Engineer: How does a minibinder cover exposed hydrophobic side chains when lysines and arginines surround them? That is the problem at this site on bacterial small ribosomal subunit protein bS16.

Target: MVKLRMTKTGRNRHMTFRLVAADSRSPRDGRHIELLGHYDPHQKDNARKFSFDRERVEYWLGKGAQPSILVWSLLRKHGINKKTAGETRKKLSGKPA

Starting binder: SNYYIAVEADFNPEDGSRYFILLFIDKNGNLLKWAIVKEKDGEVDIYVIPLDGDLSQMGYNEKELEKLKDYMSEDEIEEFLEIIKKLLQ

The two are predicted to dock like this:
């Protein structure tokens, strides 16, 4: 199962985070499938705090990847719709307009 | 209460550290605030991360619990620390 989650980077006094697609069952310990973005809580410019590749995030959501509660809460604030994954799959399985 | 605290494990680095993400979620599923708890060799560091605004300080240890009052009520702090205690045994 693929998860979308935040992983810690940086040091204790300047923690930053990466948004990644990762295998939730992998024993490979922090190895991820794809880097999707980053979050810097120290960035004073709110527009630069959270940056991610929207197309790749939506791709993984469309494949049924499960975002963590944290990730989903942040993605929702930036206009990602959790139901889009189900909606996209329905459109792909339906007839062309 | 008008919220609950969700716990997420992140990953376990090779250095023996454990990281937990604690999320304060309201009844509508909205994230109110979140924190990272790092434990290594019995030492606990707490990093409270507000959703918006200027984060001029991040990173608290058990000796700096007064700083948690900038982000949480005293009742929230009590519940938060109780959960951490249970997570760490």
């Amino acid at each position: 199962m693929v998860k979308l989650r935040m992983t810690k980077t940086g040091r204790n006094r300047h923690m930053t985070f990466r948004l990644v697609a990762a295998d939730s069952r992998s024993p490979r310990d922090g190895r991820h499938i794809e880097l999707l973005g980053h979050y810097d809580p120290h960035q004073k410019d709110n527009a630069r705090k959270f940056s991610f590749d929207r197309e790749r995030v939506e791709y993984w959501l469309g494949k049924g990847a499960q975002p963590s509660i944290l990730v989903w809460s942040l993605l929702r604030k930036h206009g990602i719709n959790k139901k889009t994954a189900g909606e996209t799959r329905k459109k792909l399985s339906g007839k062309p307009a | 209460s008008n919220y609950y605290i969700a716990v997420e494990a992140d990953f376990n680095p090779e250095d023996g550290s454990r990281y937990f993400i604690l999320l304060f979620i309201d009844k509508n599923g909205n994230l109110l605030k979140w924190a990272i708890v790092k434990e290594k060799d019995g030492e606990v560091d707490i990093y409270v991360i507000p959703l918006d605004g200027d984060l001029s300080q991040m990173g608290y240890n058990e000796k700096e619990l007064e700083k948690l009052k900038d982000y949480m009520s005293e009742d929230e702090i009590e519940e938060f620390l109780e959960i951490i205690k249970k997570l760490l045994q």

Analyst: All structures and binding effects here are computed, with none measured. Each candidate is compared with the reference, the best design so far, and substitutions are always in the binder.

Engineer: The backbone of loop residue G53 hydrogen-bonds to target K49. What does G53E do?

Analyst: It ranks far worse, with no reliable placement on the target. The loop may need glycine's small size or backbone freedom.

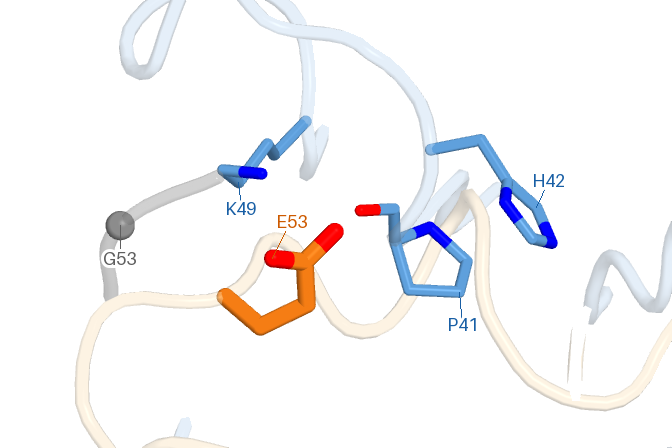
G53E is shown near target P41, H42 and K49, with the old residue gray, the new orange and the target blue. The close-ups each come from a single predicted structure, whose polar contacts are dashed; the text follows the consensus of the predictions, so the two can differ.

Engineer: And M58L, in strand 5, where methionine has no consistent target contact?

Analyst: It is predicted to impair binding severely. No convincing complex emerges, and the contacts don't explain why.

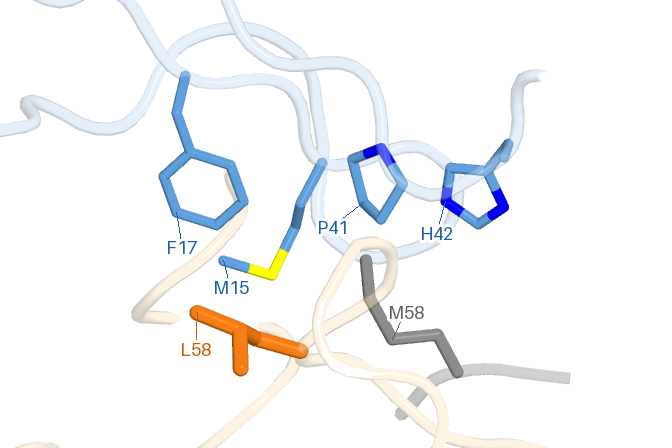
M58L is shown with target M15, F17, P41 and H42.

Engineer: Take D10H/W34F/Y47F/P50S. W34 rests against target F17, Y39 and L70, and Y47 against target M15. D10 grazes target M6 and T7, and P50 grazes target Y39.

Analyst: The set is predicted to be neutral and isn't kept. F34 retains Y39 and L70, F47 retains M15, and S50's backbone bonds to target K49. Preserving both aromatic rings may limit the disturbance.

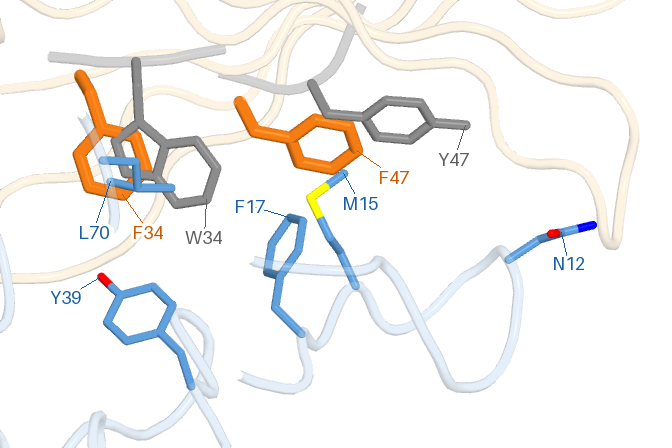
W34F and Y47F appear with target M15, F17, Y39 and L70.

Engineer: What about I49P, where strand 4 meets target F17?

Analyst: The candidate is much less likely to bind, by the model, and lacks a dependable pose. Proline has no amide hydrogen and probably disrupts the strand.

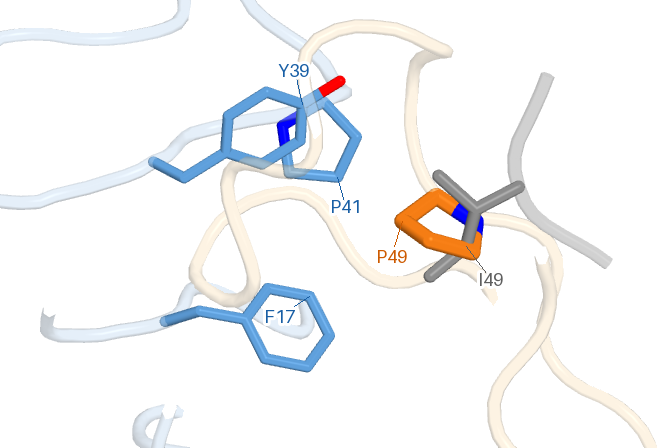
I49P is drawn beside target F17, Y39 and P41.

Engineer: How does W34I fare, in strand 3 against target F17, Y39 and L70?

Analyst: It ranks far worse, leaving the binding geometry uncertain. Isoleucine is hydrophobic too, but likely cannot span this patch as a ring does.

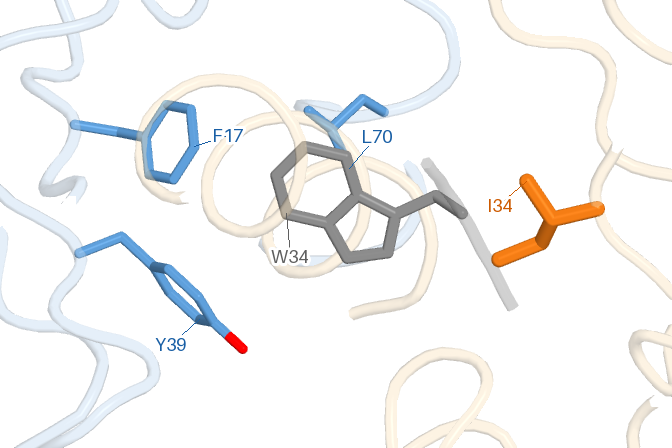
W34I appears with target F17, Y39 and L70.

Engineer: In strand 1, E8 hydrogen-bonds to the target backbone at I69 and L70. What follows from E8L?

Analyst: It is predicted to be strongly deleterious, with no credible docking. Leucine's side chain cannot accept those bonds, which may position the binder.

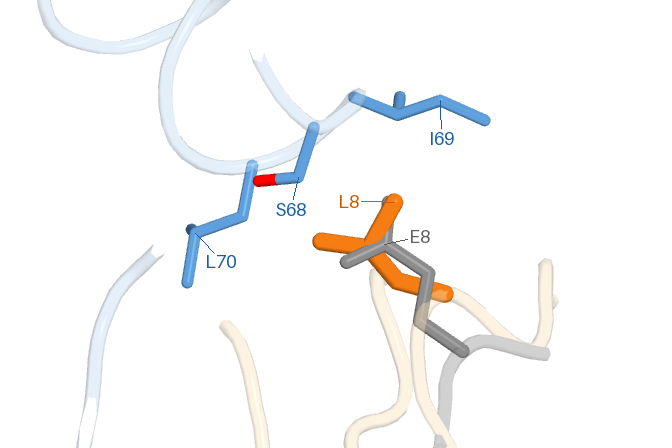
E8L is shown beside target S68, I69 and L70.

Engineer: And Y19E, where strand 2 leans on target K8?

Analyst: That ranks better and becomes the reference. E19 only brushes K8, while binder A6 gains contact with target I69. An acid plausibly suits these basic surroundings, though no salt bridge appears.

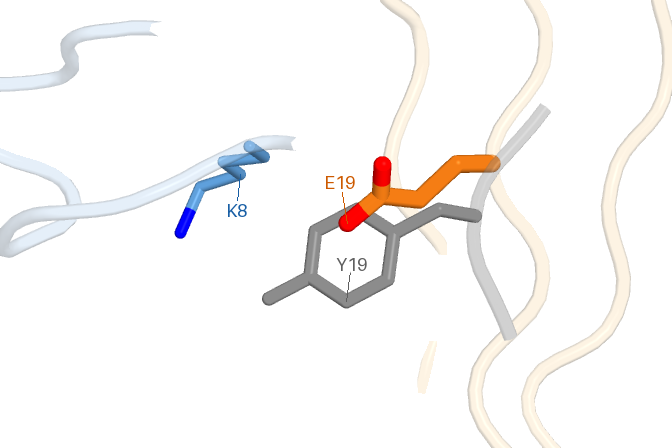
Y19E is drawn with target K8.

Engineer: Loop residue L31 lies against target S73 and L74. What does L31K do?

Analyst: It is predicted to destabilize the complex greatly, and no clear pose remains. Placing a charge against the target's leucine is probably costly.

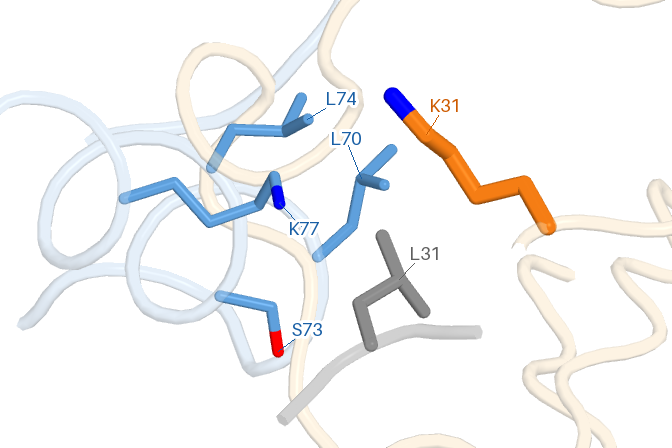
L31K appears near target L70, S73, L74 and K77.

Engineer: G53's backbone now bonds to target N46 and K49. How about G53Q?

Analyst: It ranks far worse and cannot be placed reliably. Neutral glutamine fares like glutamate, suggesting a problem of size or backbone shape more than charge.

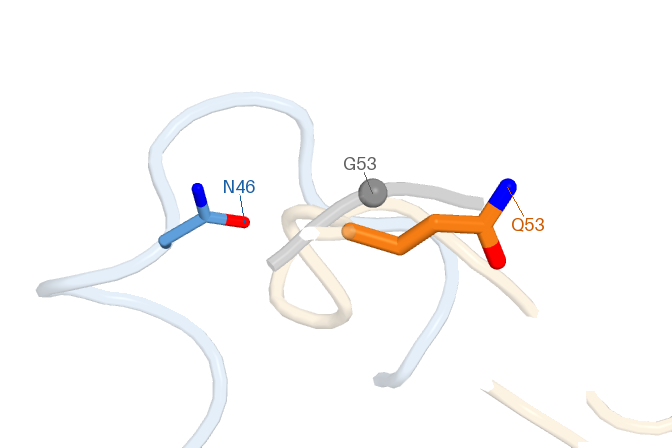
G53Q is shown with target N46.

Engineer: Consider A6F/L31M/W34I/Y47K. On the target, A6 touches I69, L31 touches S73 and L74, W34 covers F17, Y39 and L70, and Y47 meets M15.

Analyst: Binding is predicted to be badly impaired, with no trustworthy pose. W34I alone had that effect, so the other substitutions cannot be judged.

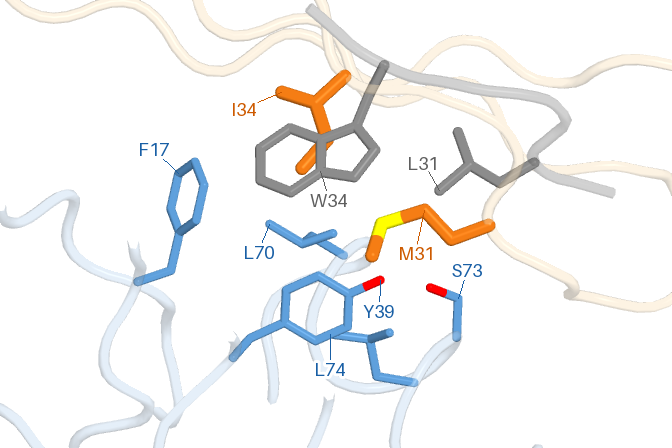
L31M and W34I appear with target F17, Y39, L70, S73 and L74.

Engineer: What of L51N, in the loop resting on target K77?

Analyst: It ranks worse. N51 hydrogen-bonds to K77 and E19 pairs with target R28, but L31 loses target L74. The polar gains apparently don't repay the lost packing.

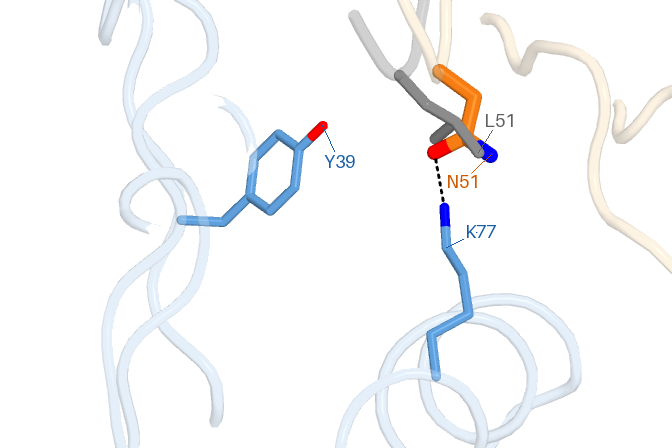
L51N is drawn beside target Y39 and K77.

Engineer: Nearby, D54 has no persistent target contact in this reference. And D54P?

Analyst: It is predicted to stabilize the complex and is carried forward. P54 sits against target H42 and K44, G53 bonds to K44's backbone, and W34 hydrogen-bonds to target Y39. Proline may hold the loop in a suitable shape.

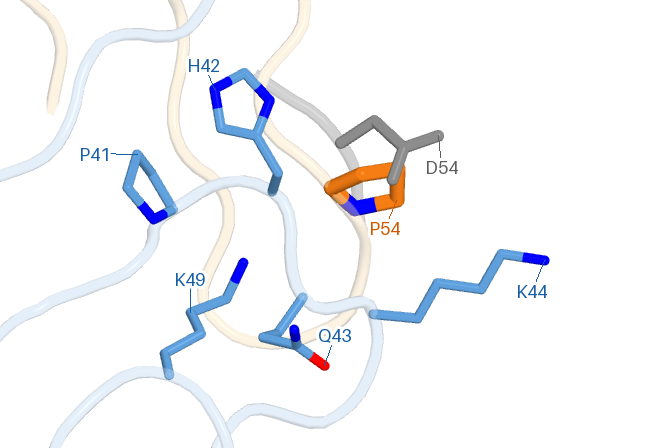
D54P appears with target P41, H42, K44 and K49.

Engineer: How about F11I/I21T/L23I/K38D? F11 contacts target F17, I21 grazes target L70, L23 meets target I69 and L70, and K38 lies near the like-charged target K8.

Analyst: This candidate ranks better and becomes the reference. D38 forms a salt bridge with K8, T21 settles against L70, I23 keeps both partners, and I11 loses F17. Turning repulsion into attraction is a plausible reason, but no substitution is isolated.

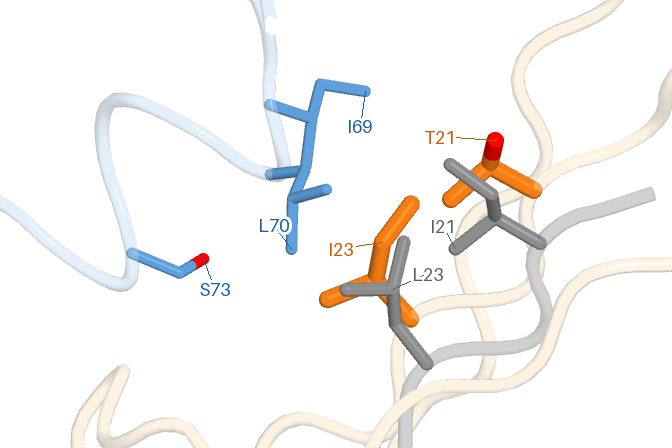
L23I and I21T are shown with target I69, L70 and S73.

Engineer: W34 now covers target Y39, L70 and L74. What happens with W34V?

Analyst: It is predicted to be highly deleterious. Valine reaches only L70, and binder hydrogen bonds to target R28 and N46 disappear. As with isoleucine, a smaller branched side chain seems insufficient.

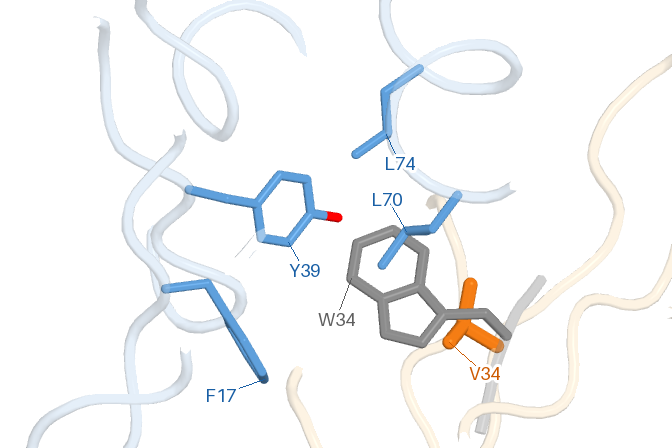
W34V is drawn with target F17, Y39, L70 and L74.

Engineer: And I23F, where strand 2 meets target I69 and L70?

Analyst: It ranks far worse. F23 keeps only L70, A6 loses I69, and E8 loses its bond to I69's backbone. The ring probably crowds a snug region.

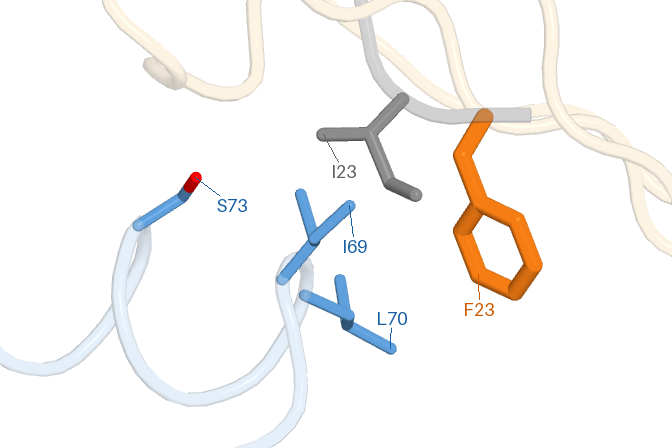
I23F appears beside target I69, L70 and S73.

Engineer: Take D10H/I23L/G53L/P54K. The D10 and G53 backbones bond to target R28 and K49 respectively, I23 touches target I69 and L70, and P54 now just brushes target P41, H42 and K49.

Analyst: The model makes binding much less likely. The binder shifts, H10 meets target S26 and P27, L23 keeps its partners, and L53 and K54 disengage. Losing glycine is a suspect, given the single substitutions there.

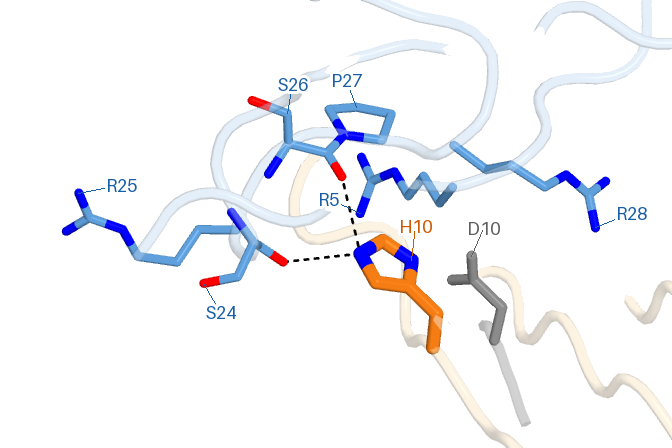
D10H is shown near target S26, P27 and R28.

Engineer: What about D10E/D38N/L51Y/L55R? D10 engages target R28, D38 pairs with target K8, L51's backbone bonds to target K49, and L55 covers target M15, F17 and P41.

Analyst: Together they are predicted to destabilize the complex sharply. E10 forms a salt bridge with R28 and Y51 reaches target L74 and K77, but N38 only skims K8, and R55 only P41. The lost charge pair and hydrophobic cover may outweigh the gains.

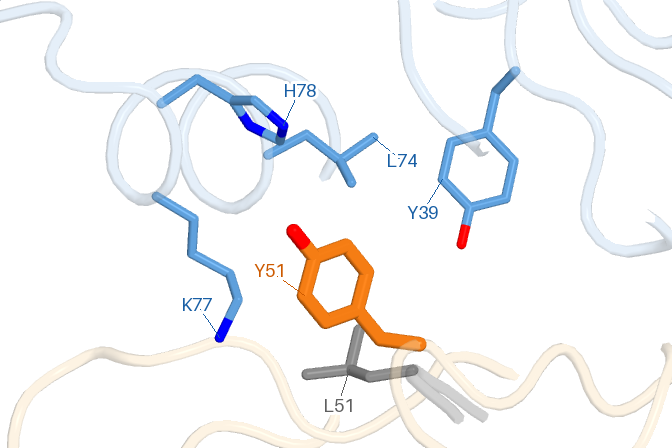
L51Y appears with target Y39, L74, K77 and H78.

Engineer: And I23L/W34F/D52N/G53E? I23 contacts target I69 and L70, W34 covers target Y39, L70 and L74, and D52 and G53 bond to target N46 and K49 respectively.

Analyst: That ranks far worse. The binder moves, and although L23 and F34 still make hydrophobic contacts, N52 and E53 let go. G53E could suffice to explain it, though the others may contribute.

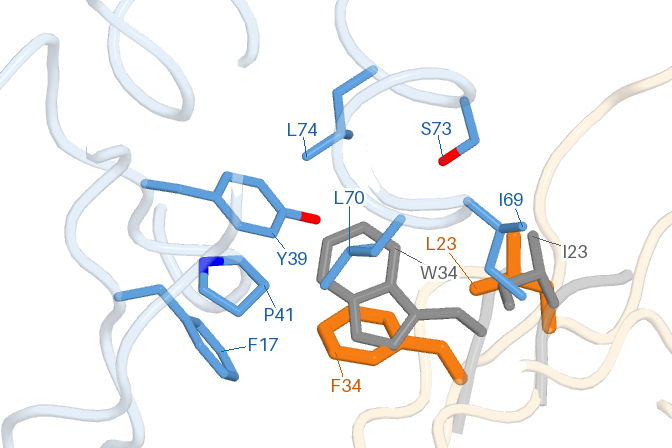
W34F and I23L are drawn with target F17, Y39, P41, I69 and L70.

Engineer: E8 lies against target S68 and I69, bonding to the latter's backbone. What does E8S do?

Analyst: It is predicted to impair binding greatly. S8 makes no lasting contact, T21 loses target L70, and I23 loses target I69. Serine is polar but probably too short; alongside E8L, this suggests that both reach and hydrogen bonding matter.

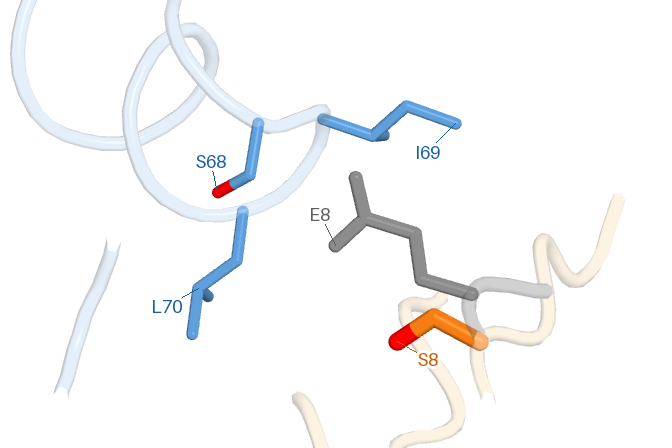
E8S is shown with target S68, I69 and L70.

Engineer: Which design ranks best overall?

Analyst: The one carrying F11I/Y19E/I21T/L23I/K38D/D54P, which ranks far better than the start and has a confidently predicted interface.

Its sequence: SNYYIAVEADINPEDGSREFTLIFIDKNGNLLKWAIVDEKDGEVDIYVIPLDGPLSQMGYNEKELEKLKDYMSEDEIEEFLEIIKKLLQ

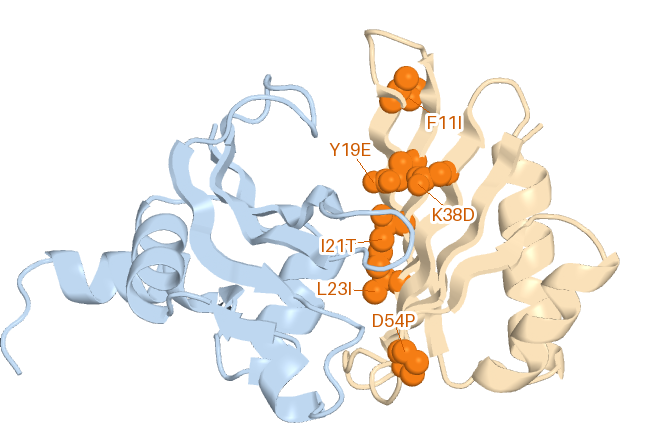
The whole complex shows the target in pale blue and the binder in pale orange, with substituted side chains as orange spheres.

Engineer: So what does this target want from a binder?

Analyst: The predictions favor a closely fitted hydrophobic face: an aromatic ring at binder position 34 over target Y39 and L70, isoleucine or leucine at 23 against target I69 and L70, and leucine at 31 against target L74. Binder I36, Y47, I49 and L55 extend the cover across target M15, F17 and Y39.

Around that face, they favor E8 reaching the target backbone at I69, acids at 19 and 38 pairing with target K8, and a loop with L51, G53 and P54. They disfavor replacing binder G53 or M58, a short or nonpolar residue at 8, a ring at 23, lysine at 31, small branched side chains at 34, and proline within the strand at 49.